Mutations in a minibinder against a SnoaL-like domain-containing protein

The target is a SnoaL-like domain-containing protein from Pseudomonadaceae.

Target sequence: MSQALEQLQARLARLEGEASVRRLMARYMDLCDVPRDSLALQSELAELFTEDAVWEGLGARAEQSFGRHQGREAVAAFVAGYLPPAEHFALNLHFIGSESIAVEEGGEKASGQWLMQQVSTYTDGRSELFGTRLNLDFRRVGEAWQISHFRTRRLLAMPLGALAEGKA

Starting binder: GEEEIIRVGDNLITVVEKYDDYYYDYDDSDYENYMVRGEIKGIPVVKIYRVKKEEVDLRKLAERANKKFLEYVNR

Predicted starting complex, target first:
């Protein structure tokens, strides 16, 4: 294989990796949104993670509330625990941006950073706005990309609708 | 936190109170959050409940969650 062809294939793999990571993140957020037109399944969430994946909240309160979950099945179960039927969220919308994706040399690993805005309404009718920093690691497994480490850090939490409810 | 283990039929259900990080630095809510964990046919399952503090009944939460777990796994 010529050196030029090898270099072109490496550049293509990097670009394809970035696109795959972007689609994976969009898929994850879609599966987590409440409501959805169709019920998201725990198995669909599990498919997004490597067998050895870690999902964790960072920072004092996030470590105590979200904790750290290890292994594909434990992660999927935890995340699915927030999904319908509506036992916690009546509405939970995720908006990610400020994207930075880096595929490592070799095309087998990547990392990414996002800011996330989250708009939530709980089953008791209260609403909140969150600002969150996301830092993820990814691994290519066969032809698919999967999340190997999910880190979420709360930056801002702000009540919404407090004035409409007449509360102080 | 403190974990409570409750048997529901053939399943052991763990109930853990979790702090609601959506109420950063203040919490005047009449509600509490509980993580309820189980395992059905080797598959871990979880449900997160938001309940009024005065209405908390951990056995009822475990029973409600187990019913949902069986529905999800057997679907």

All structures and binding outcomes here are computed predictions, and none comes from an assay.

Candidate 1 is Y31K/R50E. In the starting binder, Y31 rests against target D124. Binder R50, on strand 4, forms a salt bridge with that same aspartate, lies against target H88 and Y122, and pairs its backbone with target E87. The variant is predicted to lose much of its affinity, and no reliable bound pose emerges. Placing a negative glutamate beside target D124 is a plausible cause, though Y31K may contribute.

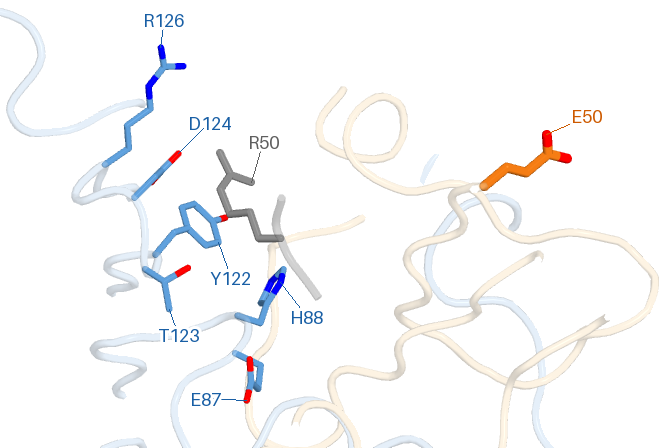
R50E laid onto the earlier pose, with the old side chain gray, the new one orange, and target E87, H88, Y122, D124 and R126 blue. These views use one predicted model apiece and draw its polar contacts as dashes; the text follows the consensus of the predictions, so the two can differ.

Candidate 2, I48R/R50P, replaces R50 again, along with binder I48, which shares a backbone hydrogen bond with target G81 and nestles against target Y82 and H88. With these mutations, the binder is expected to hold the target far less firmly. It cannot be placed with confidence. Proline has no backbone NH and suits strands poorly, so it probably disrupts the pairing with the target.

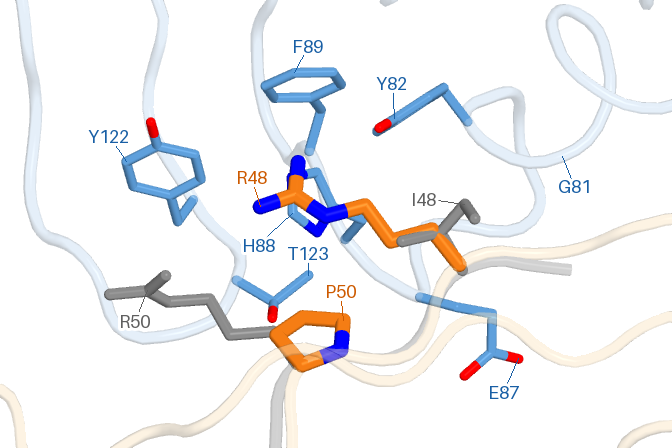
I48R/R50P laid onto the earlier pose, near target G81, Y82, E87, H88 and Y122.

Candidate 3 is V45T/K47R. Binder V45 grazes target Q42 and A77, while K47 hydrogen-bonds to the backbone of target L83 and P85 and touches E87. In predicted binding, the advantage goes to the running best, still the starting design. T45 keeps the same light contacts, and R47 bonds to the backbone of target A80 and L83, leaving P85 and E87. Either that exchange or the more polar threonine could be responsible.

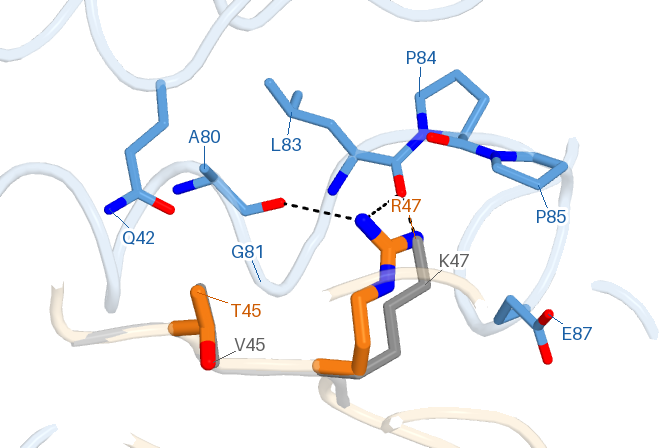
V45T/K47R with target Q42, A80, L83, P85 and E87.

Candidate 4, K41G/I48R, changes a binder loop lysine with no lasting target contact and the isoleucine that sits on target G81, Y82 and H88. On this prediction, the pair would make binding weaker. R48 keeps those neighbors and adds a backbone bond to target E87, while binder K47 trades its bond to target P85 for one to A80. The contacts do not readily explain the loss, but the surviving pose suggests that R50P did much of the damage in candidate 2.

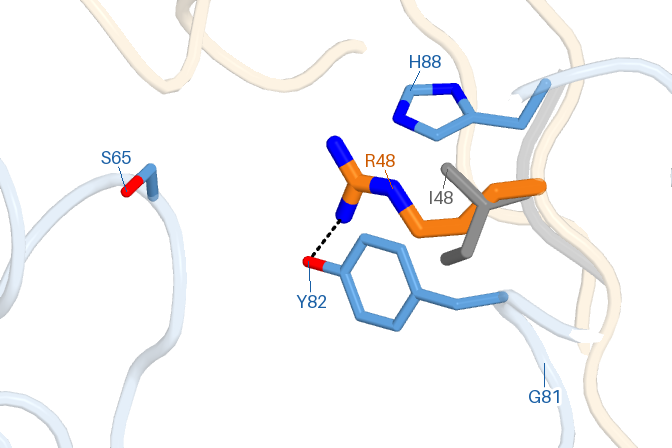
I48R with target S65, G81, Y82 and H88.

Candidate 5 is Y19F/K47L/I48E. Binder Y19 only brushes target Q64 and S65, whereas K47 and I48 engage the target stretch from G81 to H88. Scoring suggests far poorer binding, with no dependable pose. Leucine cannot make lysine's side-chain hydrogen bonds, and glutamate puts a charge where a hydrophobic group met aromatic rings. Both may matter.

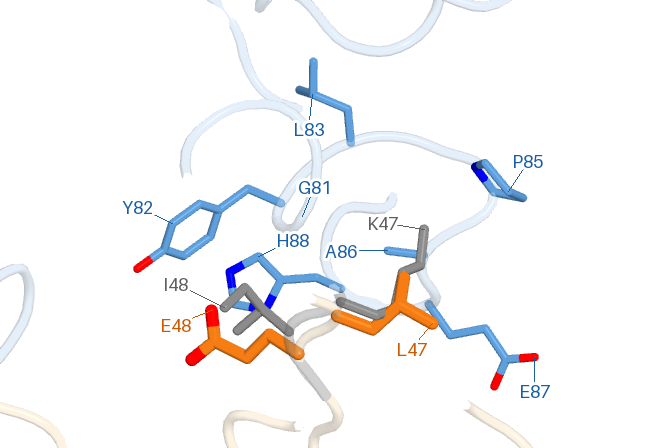
K47L/I48E with target G81, Y82, L83, P85 and H88.

Candidate 6 is Y22F/I48V. Binder loop residue Y22 leans on target F130 and R154, and I48 on target G81, Y82 and H88. The variant roughly keeps its predicted affinity and is not carried forward. F22 touches target Y122 and F130, and V48 retains the isoleucine's contacts, so a smaller branched hydrophobic residue seems acceptable at 48.

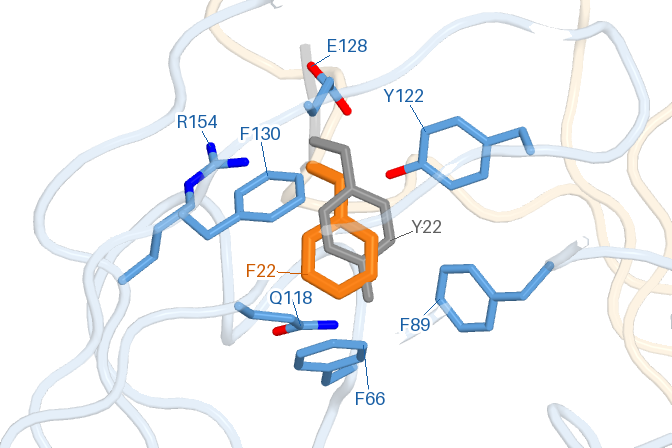
Y22F with target Y122, F130 and R154.

Candidate 7, P44G/V46I, alters strand 4 where it meets a target helix. Binder P44 sits on target E73 and A77 and makes a backbone bond to Q42, while binder V46 fits against target A77, F78 and G81. With this pair, the modelled binder holds the target much less firmly and finds no settled position. Glycine may loosen the strand, and isoleucine may be too large so close to the helix.

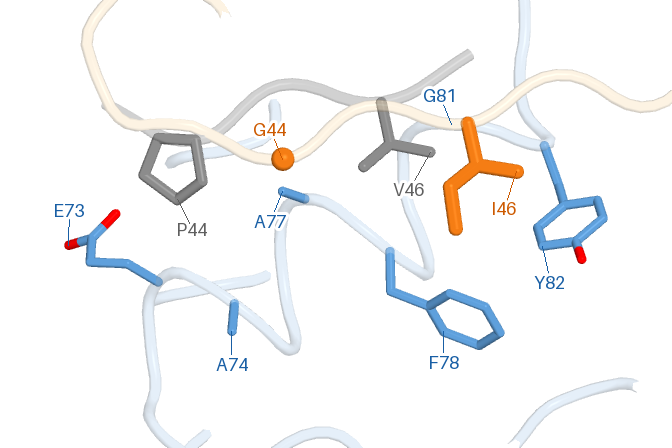
P44G/V46I with target E73, A77, F78 and G81.

Candidate 8 is Y22F/Y26L/K47F. Binder Y22 contacts target F130 and R154, Y26 contacts target P159, and K47 bonds to the backbone of target L83 and P85. Against the running best, predicted binding is about a tie, so the starting design stays. The pose shifts: F22 meets target R61, A62, F66 and R154, F47 lies on target P85 and A86, and L26 hardly reaches the target. New contacts around target S65 and F66 may offset packing lost at target E87, H88 and A157.

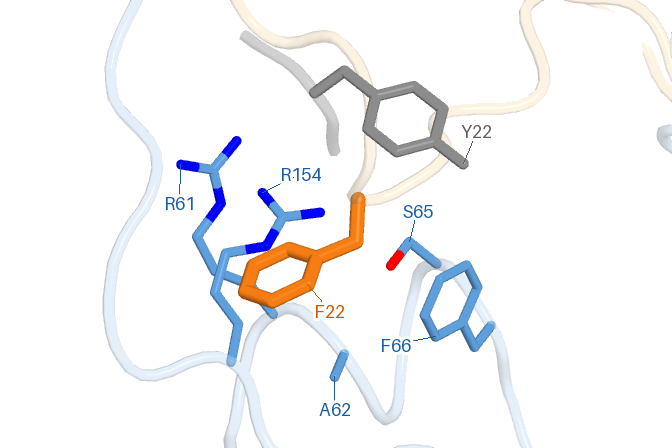
Y22F with the old binder laid onto the new pose, near target R61, A62, F66 and R154.

Candidate 9 is N33F/I43E. Binder N33, on strand 3, makes glancing contact with target H88, as I43 does with target Q42. On this prediction, the mutations would weaken binding, and the pose becomes uncertain. Such light contacts explain little, though added bulk at 33 or charge at 43 could disturb the binder's sheet.

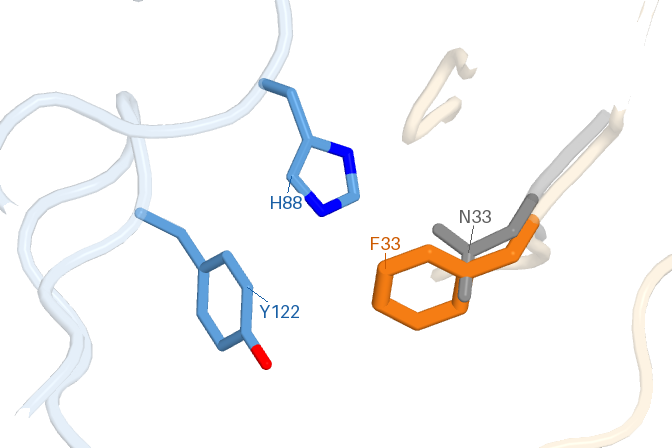
N33F with target H88 and Y122.

Candidate 10 is Y31F/Y72L. Binder Y31 rests on target D124, and Y72, on the binder's helix, skims target L39. Scoring suggests better binding, and this becomes the running best. F31 stays on target D124, L72 has no persistent contact, and binder K47 loses its bond to target P85. The contacts do not account for the gain, and neither mutation can be credited alone.

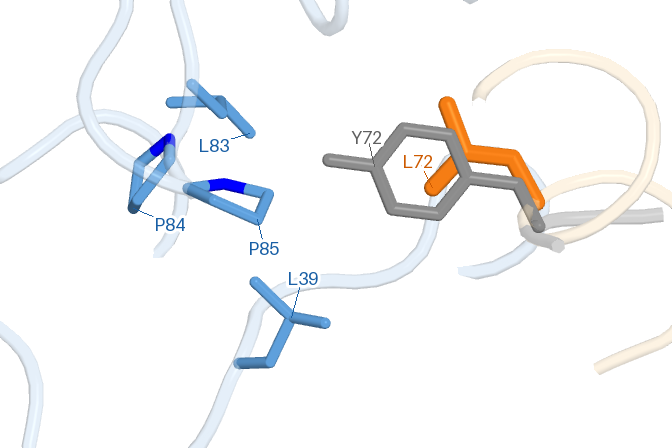
Y72L with target L39, L83, P84 and P85.

Candidate 11, F31Y/K47R, restores the tyrosine beside target D124 and replaces the lysine that bonds to the backbone of target L83. The variant keeps about the same computed affinity, leaving the running best unchanged. Y31 still touches target D124, and R47 keeps the L83 bond while adding a salt bridge to target E87. That charge pair apparently brings little net benefit.

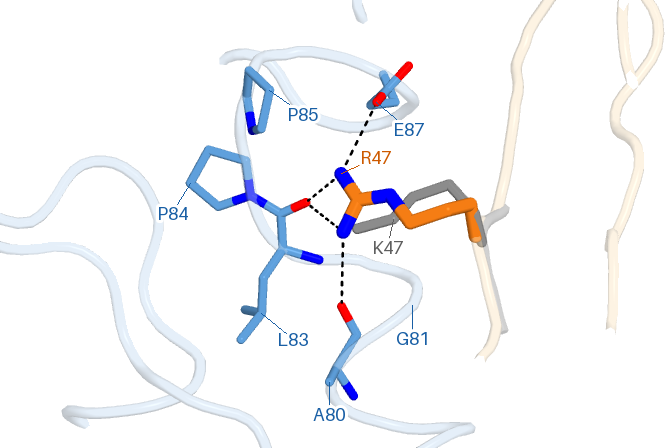
K47R with target A80, L83, P85 and E87.

Candidate 12 is Y49F/R64P. Both binder residues meet target E87, Y49 by packing and R64 through a salt bridge from the helix. With these mutations, the binder is predicted to hold the target far less firmly, and no trustworthy pose remains. Proline removes the charge and probably distorts the helix, although the loss of the tyrosine hydroxyl is not tested separately.

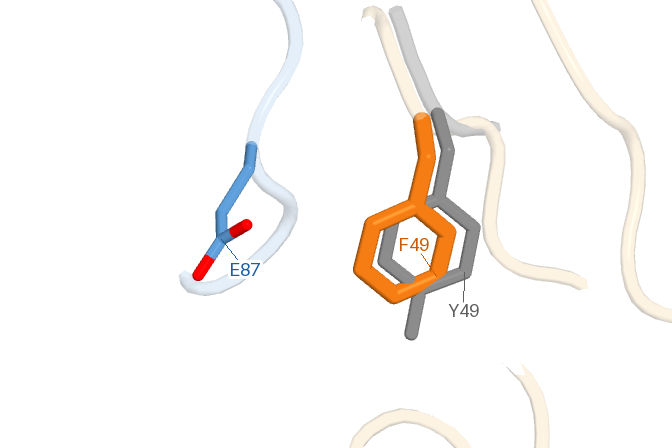
Y49F with target E87.

Candidate 13 is Y22G/F31Y/K47R. In the running best, Y22 lies against target A157, F31 against target D124, and K47 bonds to target L83. In predicted binding, the variant has a large advantage and becomes the running best. G22 makes a backbone bond to target R154, Y31 stays on target D124, and R47 bonds to the backbone of target A80, L83 and P84. Binder D20 gains a salt bridge to target R61 and D21 a backbone bond to target Y82, while binder K18 and M35 lose contacts. Only Y22G separates this design from candidate 11, so glycine appears decisive in this background, perhaps by letting the loop settle against the target.

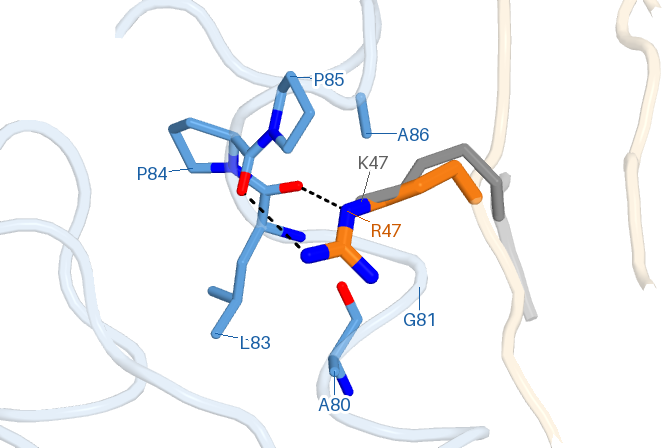
K47R with target A80, G81, L83, P84, P85 and A86.

Candidate 14 is D28S/L72F. Binder D28 forms a salt bridge with target R126, and L72 now touches target L39 and P85. On this prediction, the pair would make binding weaker, and it is dropped. S28 makes no lasting contact, F72 only brushes target Q42, and binder D20 loses its salt bridge to target R61. The lost charge pairs or a poorer fit at 72 may outweigh new loop contacts with target R126 and E128.

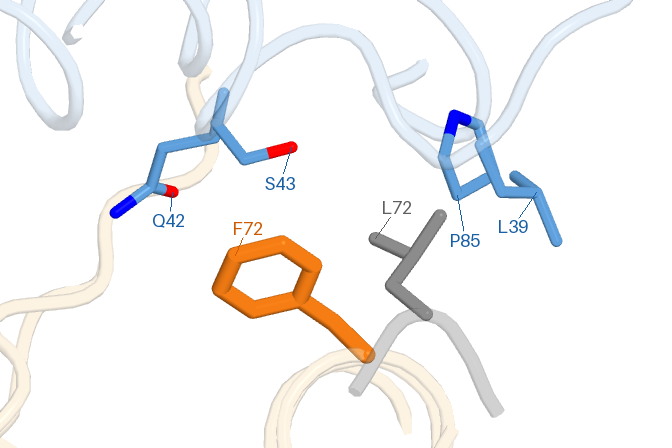
L72F with target L39, Q42, S43 and P85.

Candidate 15 is I5T/N33V, on binder strands 1 and 3, where neither residue touches the target consistently. Scoring suggests better binding, and both mutations are kept. The new residues also stay clear of the target, but binder D21, Y23 and Y24 gain contacts with target Y82, R61 and E128, respectively. A few others disappear, including the salt bridge from binder D28 to target R126, which therefore seems dispensable. The effect is probably indirect, possibly through the preference of valine for strands.

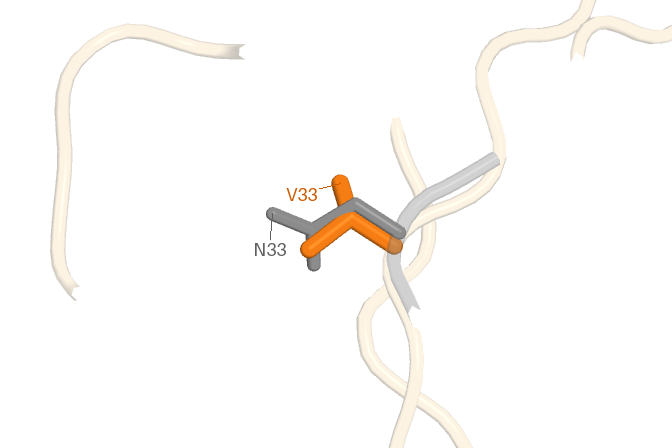
N33V, with no target residue close enough to be drawn.

The best design overall is candidate 15. It carries I5T/Y22G/N33V/K47R/Y72L and is predicted to bind far better than the start, with a confidently modelled interface.

Final binder: GEEETIRVGDNLITVVEKYDDGYYDYDDSDYEVYMVRGEIKGIPVVRIYRVKKEEVDLRKLAERANKKFLELVNR

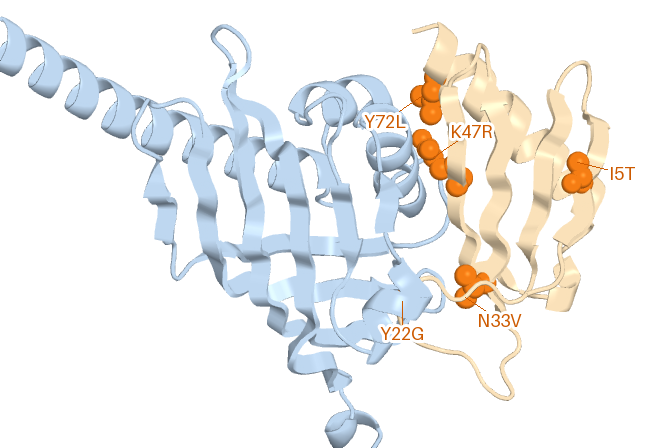
The final complex, with the target pale blue, the binder pale orange and the side chains that differ from the start as orange spheres.

The predictions favor a binder whose strand 4 pairs its backbone with target G81 and E87. That strand works with P44 and V46 against the target helix, a branched hydrophobic residue at 48, and arginine at 50 against target H88 and Y122. At binder position 47, lysine or arginine can bond to the target backbone, though phenylalanine is tolerated in one combination. Binder Y49 and R64 support the strand at target E87, and binder K68 and L72 cover target P85.

They also favor glycine at binder position 22. In the final loop, D20 pairs with target R61, Y23 sits among target F66, Y82, H88, F89, Y122 and F130, and binder Y24 and Y26 reach target R126 and D124, respectively. The value of these loop side chains is inferred from their contacts alone. Although each was tested only alongside other mutations, the changes to avoid in the binder appear to be proline at 50 or 64, an acid at 50, a charge at 48, glycine at 44 with extra bulk at 46, and a large aromatic at 33 with an acid at 43.